Design review of a minibinder against an RsbRD N-terminal domain protein

The target was an RsbT co-antagonist protein RsbRD N-terminal domain-containing protein from the Bacteroidota/Chlorobiota group.

Target sequence: MLYQKYIRLVEDHAEQLTKKWSHEVRNNPSTPGYKNIPEKQLNERVYDVFKRLGDYLLQDDPDFRKTAEHFIKLGRERAVEGMKVSEVIYALILERVVIWNFIVEEGIISSTLDLHEALGFYMKINNFFDKAEYFIAKGFESVHLSDIEISGESDVVNKSVDAVMRWFMKKNDYNI

Starting binder: MTKKQKIELLEFLMSFLESFGDDDDDIKDAKKILKKYEKKVKNGDVIDEKEFDEDIMSIVDFIFRKNSQ

Backbone model:
């Protein structure tokens, strides 16, 4: 609960953050595929992440299955739409950038205790977005390889969760 | 703040300042302050919490000002 105030701040300003992100991806030279997406559609895509940030960060998801199912499905959808994986990942990175810039700009980091808590929050969202980016990429790959190697979404999820568990639990691999 | 929290914060700020990696006198002064506190915390010396807070937040304000160029 040390960073609950930062989660609440983001959720309470989800509409503002959504508009900021949507404007950025439509105008960013690194995300040209977003230029022609209607703003209402962009807003609907990202609003849930900002509005329900606590649900994503604090959910009981010990093997990251819920997160994997969500972002692999999203990656498959974006691939079917003909989007480039690099642009979709860049847009996801911008979600994290928009959150952090907002936290800094709000001026609530006024003491060393506040700063330590804010950095804890930053590490938490980075960990979440790192996984989301990986799962998005696996979703893209699953569409391009589904005829040969991957028979469906469930199989992609299982393999992707296994890979993430090995990476983010690597110090536990030494607990033989 | 606990000893562990102070060390975590000091190490983060030092790592961040190292990313500028240069001869800026203000950066050198900030690193010197961080090293002073890192040594005091590791040695278990008594630290004035108000002075620590002021010195560290001054460095943070400097970082924000430099990034907003």
């Amino acid at each position: 609960m040390l960073y609950q105030k930062y989660i609440r701040l983001v959720e309470d300003h989800a509409e503002q953050l959504t508009k900021k992100w949507s404007h950025e991806v439509r105008n960013n030279p690194s995300t040209p595929g977003y230029k022609n997406i209607p703003e209402k559609q962009l807003n609907e895509r990202v609003y849930d992440v900002f509005k329900r940030l606590g649900d994503y960060l604090l959910q009981d998801d010990p093997d990251f299955r819920k997160t994997a199912e969500h972002f692999i499905k999203l990656g498959r959808e974006r691939a079917v739409e003909g989007m480039k994986v690099s642009e979709v990942i860049y847009a996801l990175i911008l979600e994290r950038v928009v959150i952090w810039n907002f936290i800094v700009e709000e001026g609530i980091i006024s003491s060393t205790l506040d700063l330590h808590e804010a950095l804890g929050f930053y590490m938490k969202i980075n960990n979440f977005f790192d996984k989301a980016e990986y799962f998005i990429a696996k979703g893209f790959e699953s569409v391009h390889l589904s005829d040969i190697e991957i028979s469906g979404e469930s199989d992609v999820v299982n393999k992707s969760v296994d890979a993430v568990m090995r990476w983010f639990m690597k110090k536990n691999d030494y607990n033989i | 703040m606990t000893k562990k929290q102070k060390i975590e914060l000091l190490e983060f700020l030092m790592s961040f300042l190292e990313s500028f990696g240069d001869d800026d006198d203000d950066i050198k002064d900030a690193k010197k302050i961080l090293k002073k506190y890192e040594k005091k915390v590791k040695n278990g010396d008594v630290i004035d919490e108000k002075e620590f807070d002021e010195d560290i937040m001054s460095i943070v304000d400097f970082i924000f000002r430099k990034n907003s160029q």

The site comprised two helical stretches of the target and the loop between them, I109 to S111. The binder had 69 residues, so positions numbered 100 and above belong to the target. Its first helix lay against T112, L115, H116 and L119, and its third against S110 to T112 and V104.

Every structure and binding outcome here was computed, and none was measured. Each mutant was built from and compared with the template, the best design up to that point.

The first mutant combined L9->I and M57->E. L9 had touched target T112 and L115, and M57 had lain along S110 to T112. The variant was predicted to bind less strongly, and the template stayed. The mutant could not be placed reliably on the target. Either branching close to the backbone at 9 or a charge at 57 may have spoiled the fit.

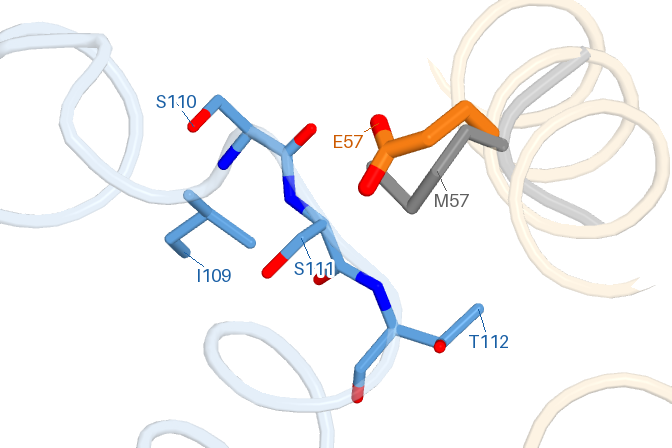
M57->E laid onto the template's pose beside target I109 to T112, with the old side chain gray, the new one orange and target residues blue. Throughout, dashed lines are the polar contacts of just the one model drawn; only those that persist from model to model count as bonds in the text.

Next came F16->Y and D53->E. F16 had no steady target contact, while D53 touched S111 and hydrogen-bonded to T112, including its backbone. Predicted binding improved, and this became the template. The Y16 hydroxyl allowed a hydrogen bond to W100, and the longer E53 kept the T112 bonds while resting against that residue. Binder F12, L13 and F64 also reached Y122, L115 and W100, respectively. Either mutation could have supplied the gain.

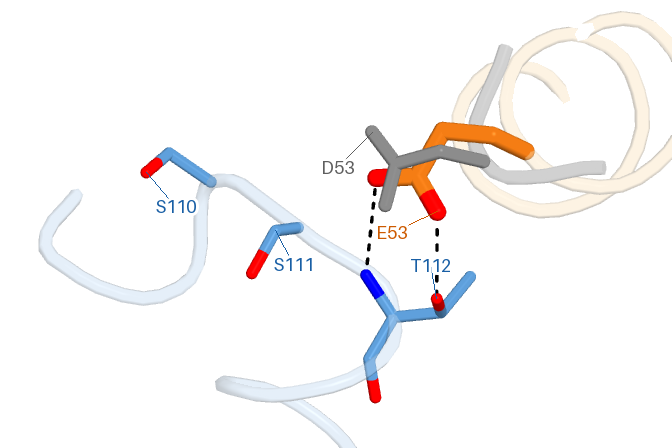
D53->E beside target S110, S111 and T112.

E53->S and M57->S shortened the glutamate bonded to target T112 and the methionine along S110 to T112. The bottom line was much poorer predicted binding. No dependable pose emerged, plausibly because serines were too short to replace either the hydrogen bonds or the nonpolar cover.

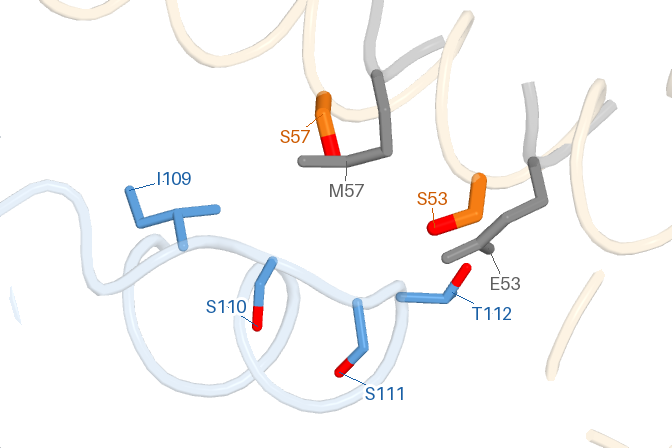
M57->S and E53->S beside target I109 to T112.

I7->L changed a residue with no steady target contact, and F12->W enlarged a ring that touched L119 and Y122. The computed binding call was a gain, and both mutations were carried forward. W12 spread across H116, L119, G120 and M123, Y16 settled against W100 and Y122, and L13 traded L115 for L119. Since L7 still made no steady contact, the likelier cause was the broad indole covering the space beside G120, though it was not tested alone.

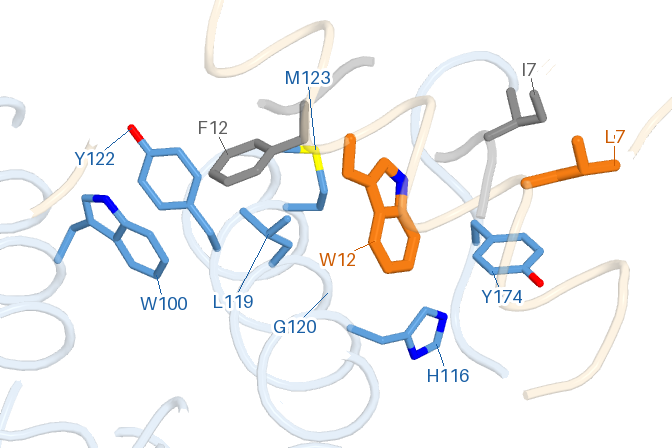
F12->W and I7->L, with target residues including H116, L119, G120 and M123.

Y16->L and M57->G replaced the tyrosine that met target W100 and Y122 and the methionine that now covered I109 to T112. The pair produced far looser predicted binding than the template. The model found no convincing arrangement. Leucine could not make the hydrogen bond to W100, and glycine offered no side chain and tends to destabilize helices, so either could have been responsible.

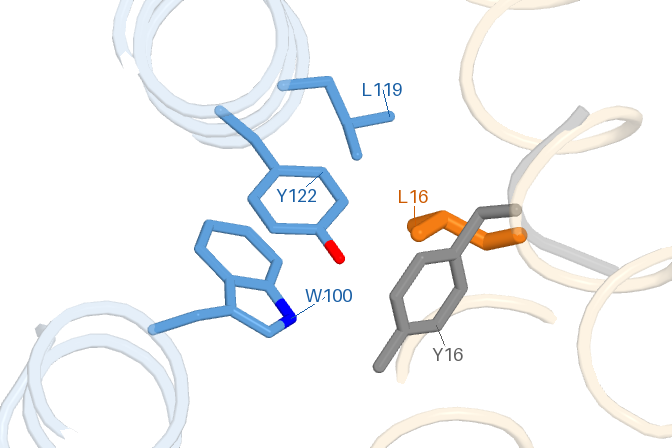
Y16->L laid onto the template's pose near target W100, L119 and Y122.

K4->V altered a first-helix lysine with no steady target contact. It was expected to weaken binding. V4 made no steady contact either, so the interface did not explain the result. Valine's poorer helix preference or the lost charge may have mattered.

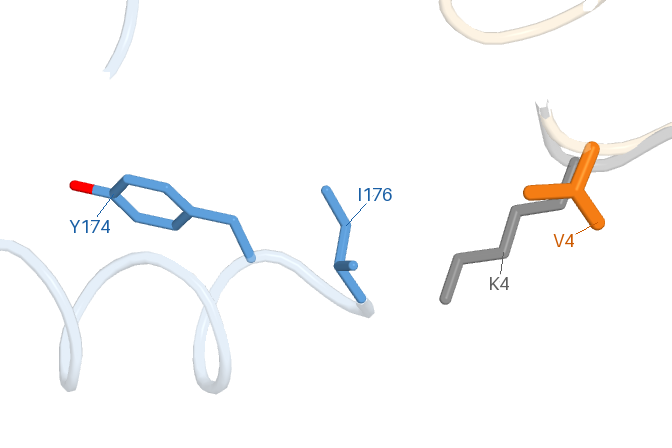
K4->V with target Y174 and I176.

E8->R and F52->W changed the glutamate hydrogen-bonded to target H116 and a ring resting on T112. This variant was predicted to bind much less strongly. W52 still met T112, but R8 only grazed M123. Binder Q5 picked up a hydrogen bond to H116, yet L9 lost that histidine and W12 left H116 and G120 while gaining L115. This suggested a shifted first helix, although the two mutations were not separated.

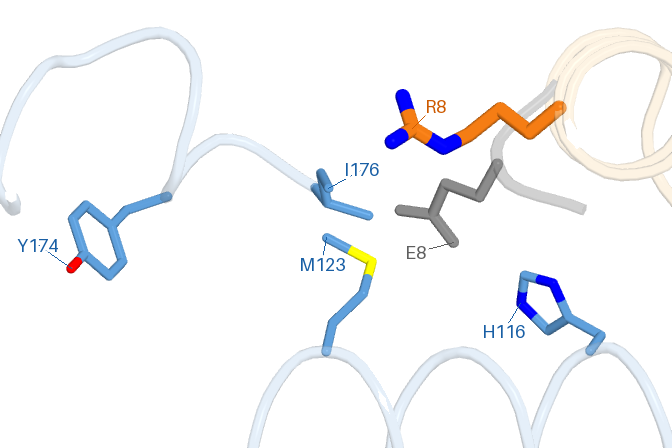
E8->R with target residues including H116 and M123.

E8->D alone kept the charge of the side chain bonded to target H116 but shortened it by one carbon. Predicted binding weakened sharply relative to the template. D8 merely brushed H116 and L119, and W12 lost H116, G120 and M123. Charge was evidently insufficient, and glutamate's reach probably helped keep the neighboring tryptophan seated.

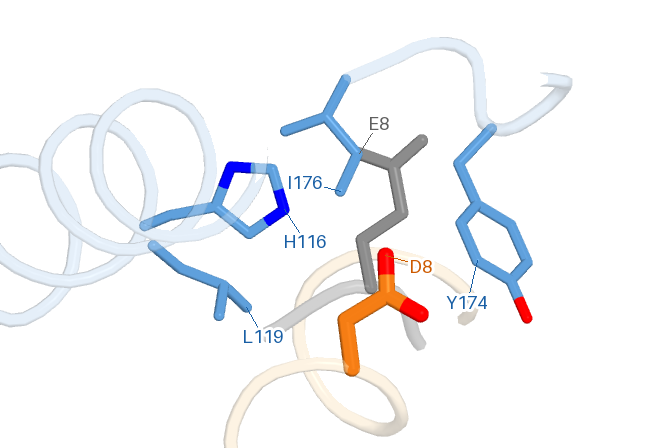
E8->D with target residues including H116 and L119.

F64->S removed a ring that lay against target W100, V104 and I109. The bottom line in the predictions was far poorer binding. S64 made no steady contact, and Y16 lost both its hydrogen bond and its packing with W100. The phenylalanine apparently covered this hydrophobic patch and also supported Y16 from the other helix.

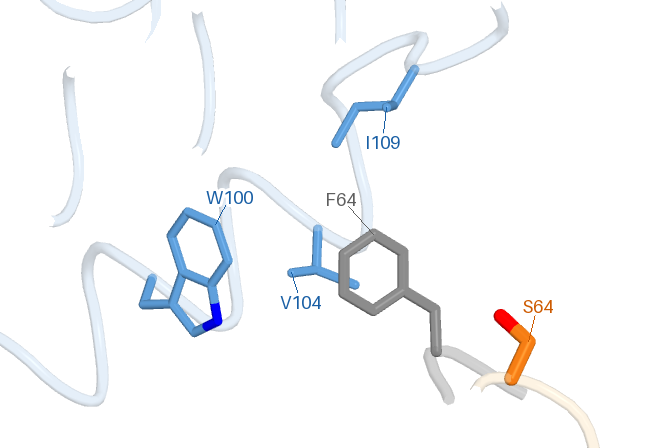
F64->S beside target W100, V104 and I109.

E8->R was then paired with F64->W, changing the partner of target H116 and the ring on W100, V104 and I109. The computed call was a large loss. R8 lay against L119 without bonding to H116, and W64 kept W100 and V104 but not I109. W12 moved from H116 and G120 toward W100 and L115, and M1 lost L113. A similar W12 shift in the earlier arginine mutant pointed to R8, leaving the effect of W64 uncertain.

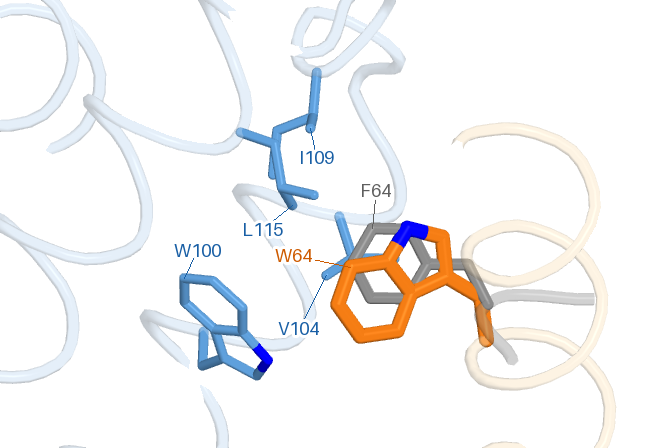
F64->W beside target W100, V104, I109 and L115.

L9->Q and I56->T affected a leucine touching target T112, L115 and H116 and an isoleucine touching T112. Together they produced much looser modelled binding. The binder's position could not be established. Both mutations put polar groups into a largely nonpolar contact, where shedding water was probably costly.

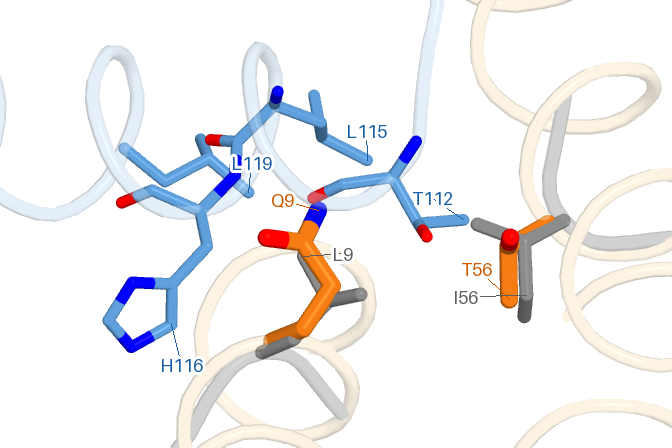
L9->Q and I56->T laid onto the template's pose near target T112, L115, H116 and L119.

V60->A trimmed a third-helix valine that touched target L115. It was expected to strengthen binding, and the mutant became the template. A60 still touched L115, and binder L13 and M57 now reached it too. The smaller residue probably let its neighbors close around the target leucine, and alanine's strong helix preference may have helped.

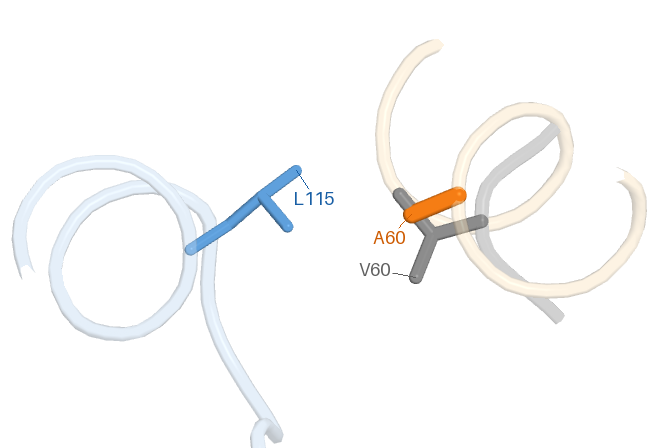
V60->A beside target L115.

Y16->W and F64->V changed both rings at target W100. Y16 had hydrogen-bonded to it and touched L119 and Y122, while F64 also met V104, I109 and L115. The variant was predicted to bind less strongly. W16 kept the packing but lost the hydrogen bond, and V64 only skimmed V104. Either loss could have accounted for the decline.

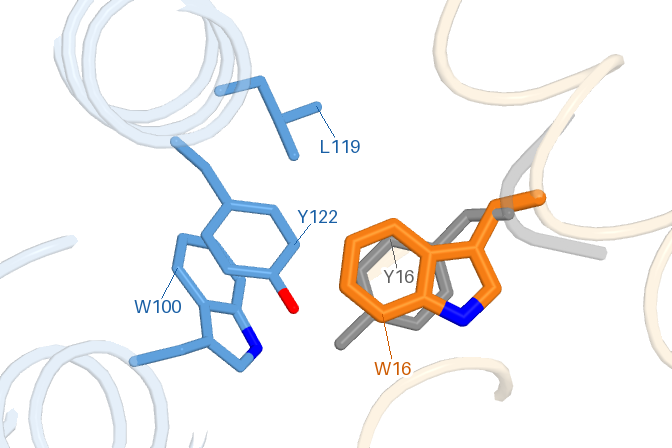
Y16->W beside target W100, L119 and Y122.

L13->V and M57->R replaced the leucine on target L115 and L119 and the methionine spanning I109 to T112 and L115. Predicted binding fell far below the template's. V13 hardly reached its two leucines, and R57 met only S110, hydrogen-bonding to its backbone. That bond seemingly could not repay the nonpolar contact lost at both positions.

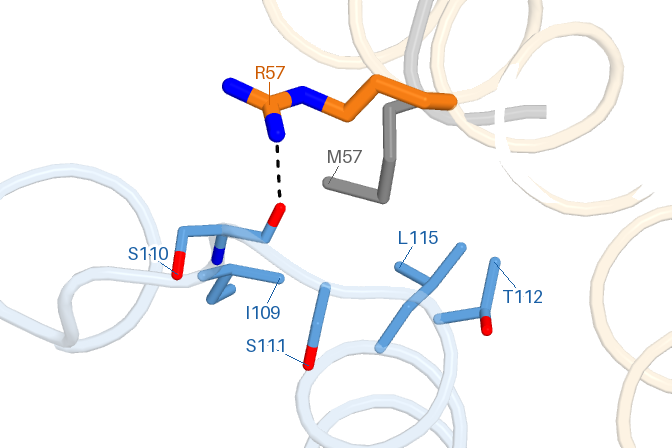
M57->R near target I109 to T112 and L115.

E8->D returned with L13->P, altering the partner of target H116 and the leucine on L115 and L119. The bottom line was much poorer computed binding. This time D8 did hydrogen-bond to H116, but P13 made no steady contact, W12 lost H116, and M1 lost L113 and H116. Proline probably distorted the first helix, although aspartate had already fared badly alone.

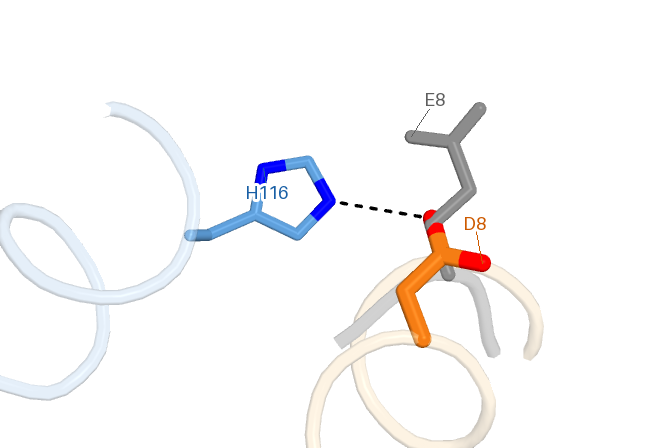
E8->D beside target H116.

L9->G removed the side chain lying against target T112, L115 and H116. The predicted call was a large loss. No credible complex was obtained. Glycine presumably left a cavity and loosened the helix, and this single mutation showed that the modelled interface depended on position 9.

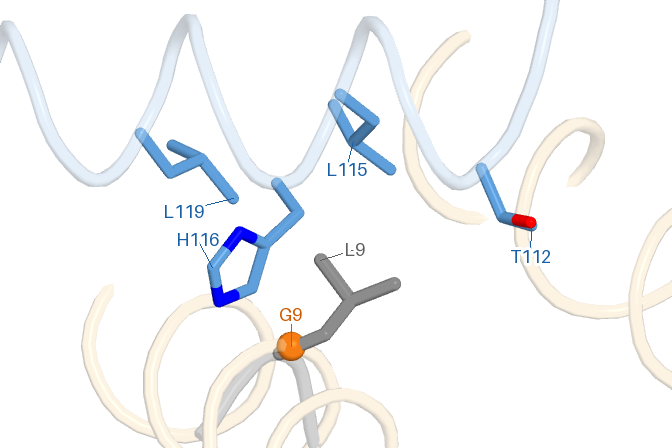
L9->G laid onto the template's pose near target T112, L115, H116 and L119.

The best design was the V60->A mutant, which also carried I7->L, F12->W, F16->Y and D53->E. It was predicted to bind far better than the start, with a confidently modelled interface.

Final binder: MTKKQKLELLEWLMSYLESFGDDDDDIKDAKKILKKYEKKVKNGDVIDEKEFEEDIMSIADFIFRKNSQ

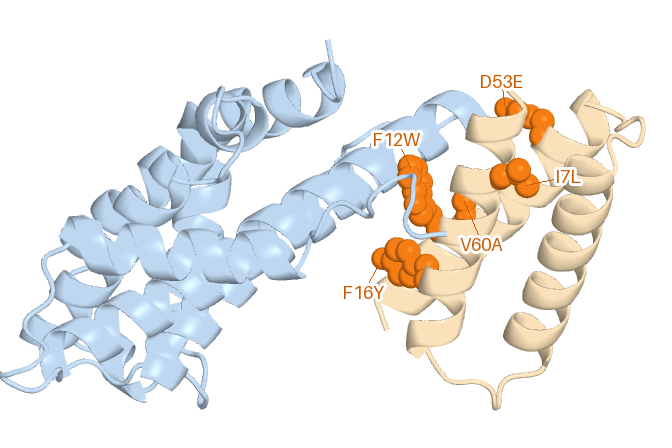
The final complex, with the target pale blue, the binder pale orange and side chains that differ from the start as orange spheres.

Overall, the predictions favored a close nonpolar fit around target T112, L115 and L119, supplied by binder L9, L13, F52, I56 and M57, with a small alanine at 60. They favored aromatic rings alongside it: tryptophan at 12 over H116, G120 and M123, tyrosine at 16 bonded to W100, and phenylalanine at 64 on W100, V104 and I109. The preferred polar anchors were glutamates, at 8 for H116 and at 53 for T112.

The clearest changes to avoid, each tested alone, were aspartate at 8, glycine at 9, serine at 64 and, less severely, valine at 4. The predictions also disfavored arginine at 8, valine or proline at 13, and small or charged replacements for M57, but that evidence came from paired mutations, as did the support for W12, Y16 and E53.